# Minibinder designs against a halobacterial DUF7344 protein

The target was a DUF7344 domain-containing protein from Halobacteria, possibly a single domain of it.

Target sequence: MPDDRSLDVDTCCGLLSSWRRRYLLTQLRDRDRVTIDRLARRIAALEQDTTRDAVSEDARDSVVVSLVHNHLPRLADHGVVEYDPRNGDIVPDTAFEELERYLERLEDEAERDLTPKSSCS

Starting binder: SEKVEKEIEKAFSEISSILREPLPLKEIKKKLKKAEKSAIKRVKKIAPPESLKLVIKFLRVIFDIGAWIAKMRSLQ

Folding the sequences together gives this model.
Amino acid sequence: MPDDRSLDVDTCCGLLSSWRRRYLLTQLRDRDRVTIDRLARRIAALEQDTTRDAVSEDARDSVVVSLVHNHLPRLADHGVVEYDPRNGDIVPDTAFEELERYLERLEDEAERDLTPKSSCS
Amino acid sequence: SEKVEKEIEKAFSEISSILREPLPLKEIKKKLKKAEKSAIKRVKKIAPPESLKLVIKFLRVIFDIGAWIAKMRSLQ
């Protein structure tokens, strides 16, 4: 059983440089699976600062194109996710936890340390 | 490179501390950018030449993630 779960740091930086890819990771963190349609609608809503119900089909389609042709191939090439274009399923792959740890760490540390600080010296 | 690892841990701590401040998003972003520049300045003094470019790239990414976290929180 080969152990190639290690992503080099330069690859991690590239993969994490897009907020759309970061958002995808957070959605998979809480779930075993997300569909490309649901992910695209959520991304479009965030980009337009609106609700999912207000997202046009054109806006959703634009995000799907970006996911299919840019983000998902990059993540899949490095073993972070698997994407099944037949049903639109996106699932974590073997390198997912390694990459997600960077996001999780920043979020956890910010929430964990909530003790008020004294205003004196 | 133990010194570089310590600077990276310090950067994570700085980001977390800034994110906890009860400030407007604009001010959080300003503090993150200032801390990023400071962290890059510090690693330039200690990082081996062969890894410096990568360490700087990594610092920029984690501070950008910090700003992104602040933005996502402001939308709740």

Every structure and effect on binding here came from computational prediction, so each is a plausible estimate and none is a measurement.

## L54P

Binder L54, in helix 3, packed against target V9 and D10. With proline there, the design was predicted to bind far more weakly than the reference (the best design so far, here the starting binder). No reliable binding arrangement emerged. Proline lacks the backbone NH that a helix needs, so it may have distorted helix 3 as well as removing the leucine contact.

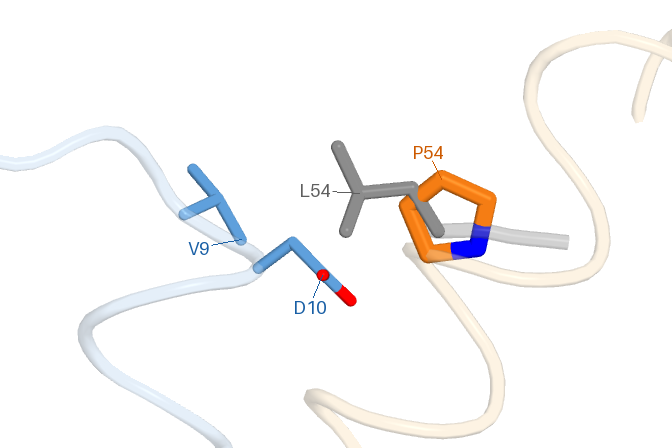
L54P beside target V9 and D10, with the old side chain in gray, the new one in orange and target residues in blue. Each close-up shows one of several predicted models, with close polar atoms joined by dashes; the discussion ignores those that don't recur across predictions.

## K57N/V61P

In helix 3, binder K57 formed a salt bridge with target D10, and both K57 and V61 rested on target C13. Predicted binding was much weaker, and the binder could not be placed with confidence. Asparagine cannot form a salt bridge and a mid-helix proline can cause a kink, so either change could have been responsible.

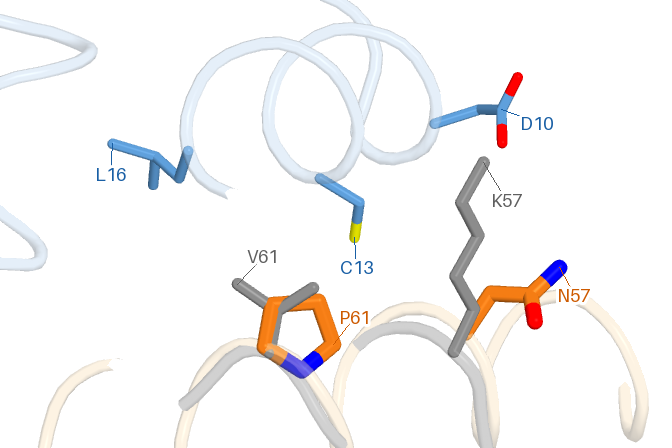
K57N/V61P laid onto the reference pose, near target D10, C13 and L16.

## E9Q/L19P/I65V

In helix 1, binder E9 paired with target R105 and L19 touched target A110. Binder I65, in helix 3, sat among target L16, R22, L103 and L106. This design was predicted to bind much more weakly and had no dependable pose. Lost charge, a helical proline and a smaller central side chain were all plausible causes.

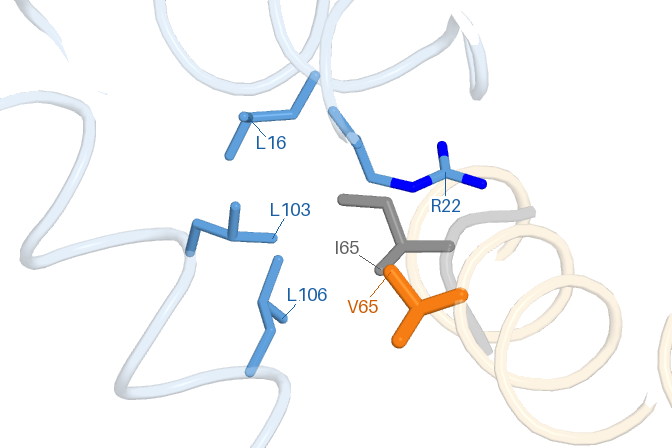
I65V among target L16, R22, L103 and L106.

## E9K/L19F/K57I

Binder E9 and K57 made salt bridges with target R105 and D10, respectively, while binder L19 lay against target A110. The three changes brought a large drop in predicted binding, leaving the placement uncertain. Neither salt bridge could survive these substitutions, and phenylalanine may have been too bulky, but the effects could not be separated.

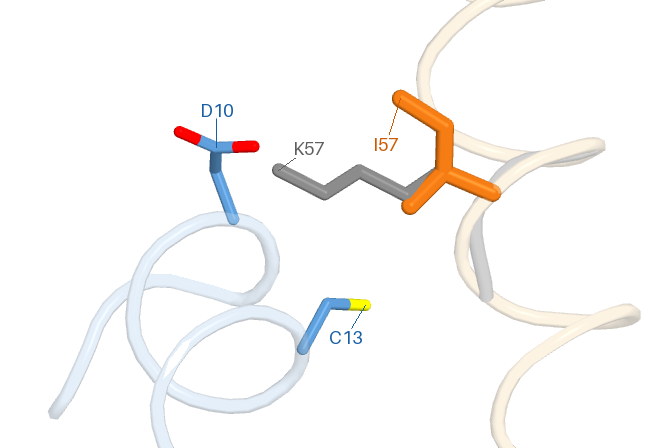
K57I laid onto the reference pose, beside target D10 and C13.

## F12L/R73E

Binder F12, in helix 1, packed on target R105 and L106, whereas R73, late in helix 3, only grazed target E107, A110 and E111. The design was predicted to bind more weakly.

The binder shifted, with L12 against target E109 and E73 making no lasting contact. Binder I15 moved from target L106 to A110, and binder F58 and I65 gained target L106 and E107, respectively. The E9 salt bridge and the packing of binder S16 on target E109 disappeared. Leucine may have filled the ring's space poorly, and E73 put a negative charge near an acidic patch.

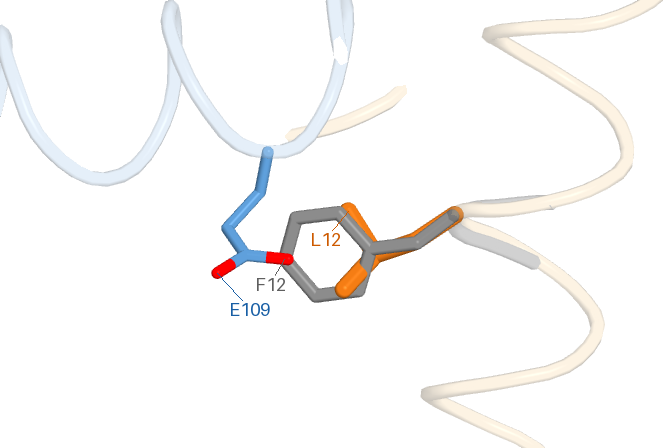
F12L beside target E109, with the old binder laid onto the new pose.

## F12I/S16L/R20M

All three positions lay in helix 1. Binder F12 contacted target R105 and L106, S16 hydrogen-bonded to target E109, and R20 packed on target A110 and formed a salt bridge with target D113. Binding was predicted to be far weaker, with no credible complex. The changes removed a ring and two polar interactions, and leucine may have crowded position 16.

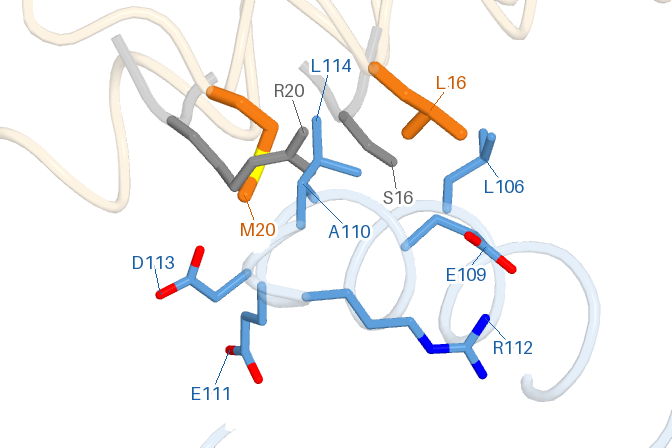
S16L and R20M near target L106 and the stretch from E109 to L114.

## L19F/L54M/R73I

Binder L19 touched target A110, L54 covered target V9 and D10, and R73 brushed the target around E111. Although all three replacements were hydrophobic, the design was predicted to bind much more weakly and found no convincing pose. L19F had now appeared in two such designs, which suggested a poor fit for the ring, though it was never tested alone.

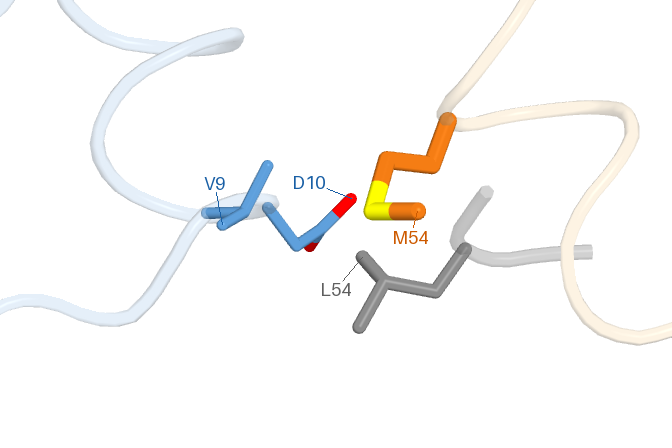
L54M beside target V9 and D10.

## D64N

Binder D64, in helix 3, formed a salt bridge with target R22. Its neutral counterpart, asparagine, was predicted to bind more weakly. N64 hardly reached R22, and binder R73 gained packing on target A110. The likely cost was losing the salt bridge without forming another polar bond to the arginine.

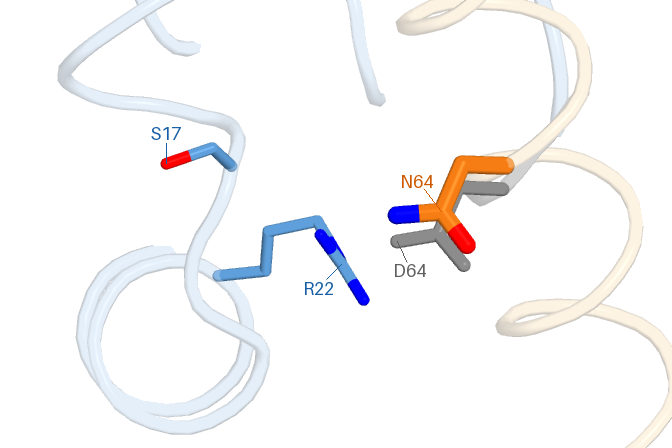
D64N near target S17 and R22.

## S16A

Binder S16 packed against target E109 and hydrogen-bonded to it. The alanine design was predicted to bind more tightly and became the reference. A16 kept the packing but lost the hydrogen bond. The contacts alone did not explain the gain; alanine's stronger helix preference and lower cost of burial may have outweighed that bond.

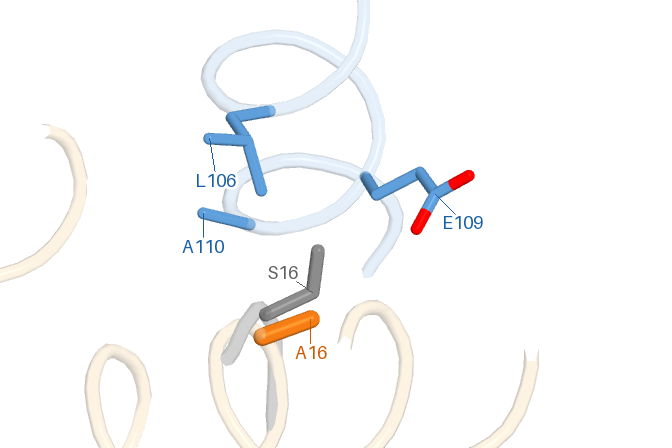
S16A near target L106, E109 and A110.

## F12L/D64P

Binder F12 lay on target R105 and L106, and D64 paired with target R22. This design was predicted to bind more weakly than the S16A reference.

The pose shifted, with L12 on target E109 and P64 scarcely touching R22. Binder E9 lost its salt bridge, and I15 and A16 lost their packing on target L106 and E109. Binder K57 gained a hydrogen bond to the backbone of target D10, while I62 and I65 reached target L106 and E107. The resemblance to F12L/R73E suggested that F12L drove the movement, though losing the D64 salt bridge probably cost something too.

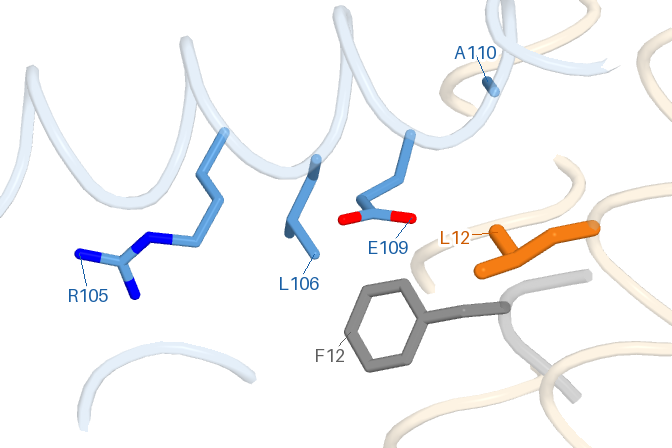
F12L near target R105, L106, E109 and A110.

## L19V/K57D/I65V

Binder L19 contacted target A110, K57 bridged to target D10, and I65 nestled among target L16, R22, L103 and L106. Predicted binding fell sharply, and no trustworthy pose remained. Aspartate at 57 would be expected to repel D10, and both valines offered less packing surface. Any of these could have contributed.

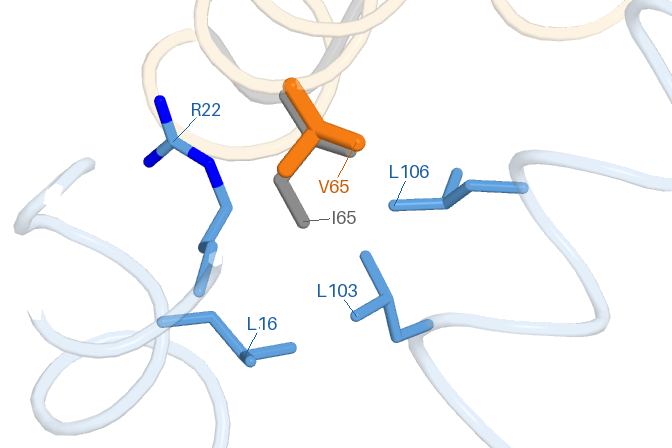
I65V with target L16, R22, L103 and L106 around it.

## F12N/F58A/R73S

Binder F12 packed on target R105 and L106, and F58, in helix 3, on target V9, C13 and Y102. Binder R73 only skimmed target A110 and E111. The design was predicted to bind far more weakly, with its position unresolved. Removing two aromatic rings probably stripped away much of the nonpolar interface.

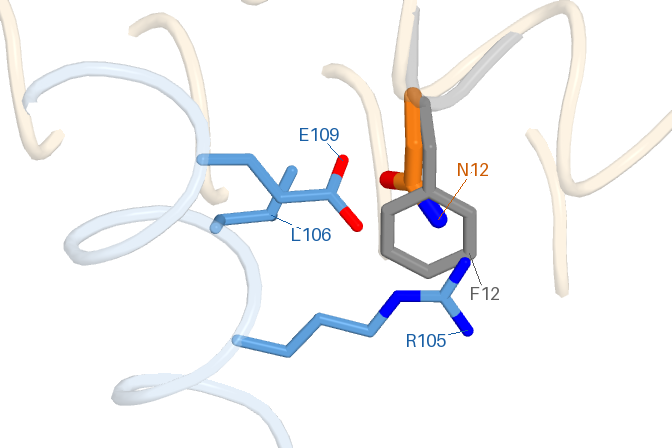
F12N laid onto the reference pose, near target R105, L106 and E109.

## I15E/L75I

Binder I15, in helix 1, packed on target L106, while L75, at the end of helix 3, lightly touched target L46. Tighter binding was predicted, and both changes were carried forward.

E15 packed on target A110, and I75 remained a marginal contact. Binder E9 traded target R105 for a salt bridge with R112, which also brought it close to the like-charged target E109. Binder F12 left R105 for E109, and A16 lost its packing there. Helix 1 may have found a better seat along the target, but the contacts did not show which change helped.

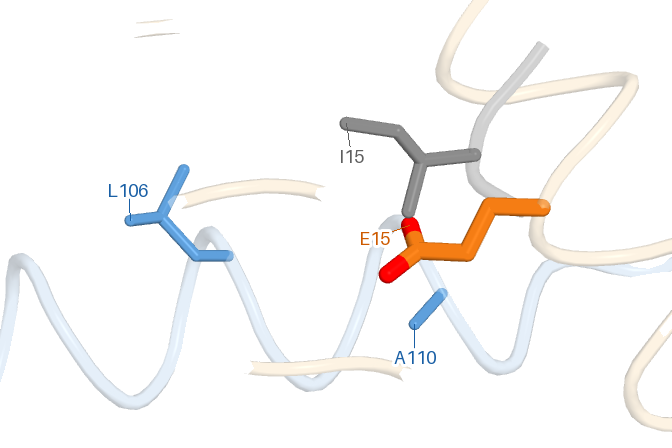
I15E near target L106 and A110.

## E9K/E15I/D64S

Binder E9 paired with target R112 but sat near target E109. Binder E15 touched target A110, and D64 formed its salt bridge with target R22. This design was predicted to bind more tightly still and took over as the reference.

K9 made no steady contact, and the restored I15 packed on A110. S64 hydrogen-bonded to R22, including through a backbone interaction. Binder F12 moved from target L106 to A110, and A16 gained a backbone-to-backbone hydrogen bond with A110. Binder S13 lost a hydrogen bond to R112, and A16 lost contact with target L114.

Removing the repulsion from E109 may have helped, and serine, unlike asparagine earlier, kept R22 engaged. Neither effect was isolated, but the gain showed that the salt bridges at positions 9 and 64 were dispensable in this setting.

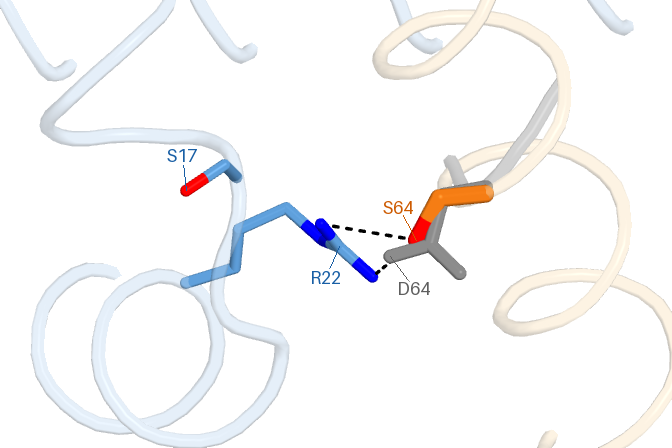
D64S near target S17 and R22.

## F12A/S64G/K71L

Binder F12 rested on target E109 and A110, and S64 hydrogen-bonded to target R22. Binder K71, in helix 3, bonded to the backbone of target L46 and formed a salt bridge with target D49. The design was predicted to bind far more weakly, and no pose was well supported. Interactions were removed at three separate sites, and glycine may also have loosened the helix.

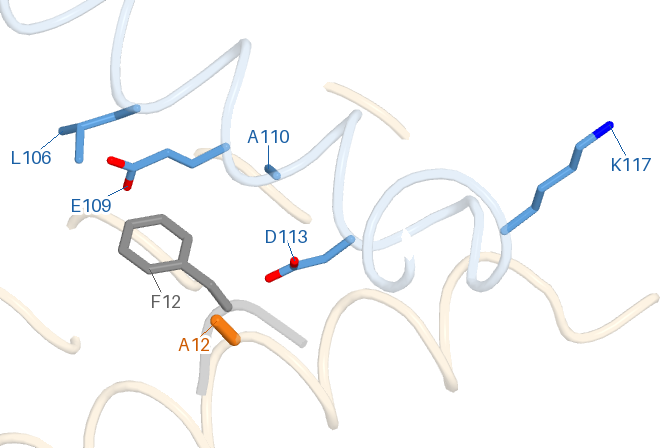
F12A near target L106, E109, A110, D113 and K117.

## S13G/I15L/R73L

Binder S13, in helix 1, had no persistent target contact. Binder I15 packed on target A110, and R73 now formed a salt bridge with target E111. Much weaker binding was predicted, without a reliable placement. Glycine may have destabilized helix 1, and leucine could not replace the arginine's charge. I15L looked milder, but its share was unknown.

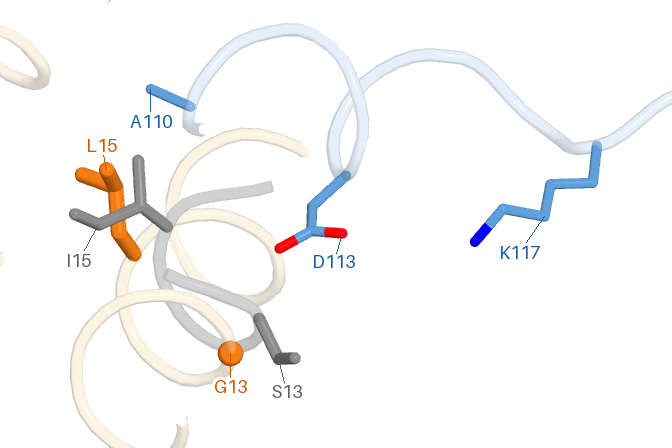
S13G and I15L near target A110, D113 and K117.

## I65S

Binder I65 packed among target R22, L103, L106 and E107. Serine alone was enough for the design to be predicted to bind far more weakly, with no confident docking. A small polar group probably left the patch around the two leucines unfilled. This was consistent with both I65V designs, although those carried other changes.

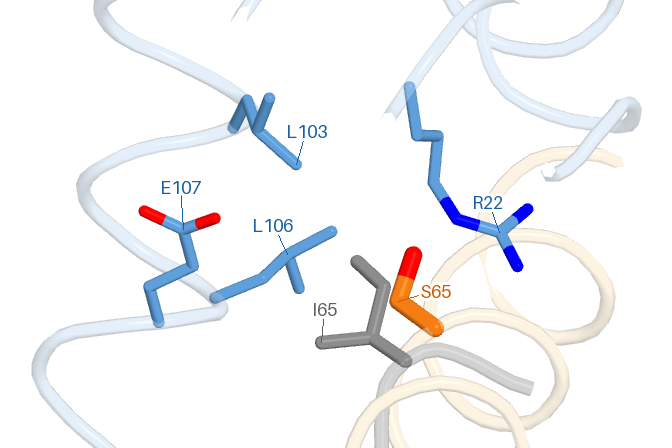
I65S among target R22, L103, L106 and E107.

## Final design

The best design came from the E9K/E15I/D64S step and differed from the start by E9K/S16A/D64S/L75I. It was predicted to bind far more tightly than the starting binder, with a confidently modelled interface.

Final binder: SEKVEKEIKKAFSEIASILREPLPLKEIKKKLKKAEKSAIKRVKKIAPPESLKLVIKFLRVIFSIGAWIAKMRSIQ

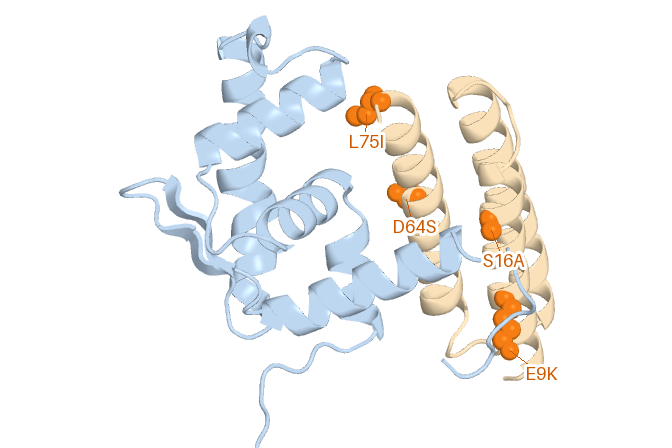
The final complex, with the target in pale blue, the binder in pale orange and side chains that differ from the start as orange spheres.

## What the predictions favored for this target

The predictions favored an intact helix 3 with a hydrophobic face. Binder L54 covered target V9 and D10, F58 lay on C13 and L106, V61 on C13, L16 and S17, W68 on W19 and Y23, and I69 on E111. The clearest single-change evidence was for a large nonpolar side chain at binder position 65, against target L103 and L106.

Basic binder residues suited the surrounding acidic sites: K57 for target D10, K71 for D49 and R73 for E111. Position 64 did best with a side chain that engaged target R22, by a salt bridge from aspartate or hydrogen bonds from serine.

On helix 1, the predictions favored phenylalanine at 12 and a small alanine at 16, near target E109 and A110, with R20 packing on target D113. Position 15 accepted isoleucine or glutamate, and position 9 needed no salt bridge.

The changes to avoid were shrinking I65, replacing D64 with asparagine and putting proline at 54. Designs with other helical prolines or glycines, or with F12, L19, K57 or R73 replaced, were also all predicted to bind more weakly, although those changes were only tested in combination.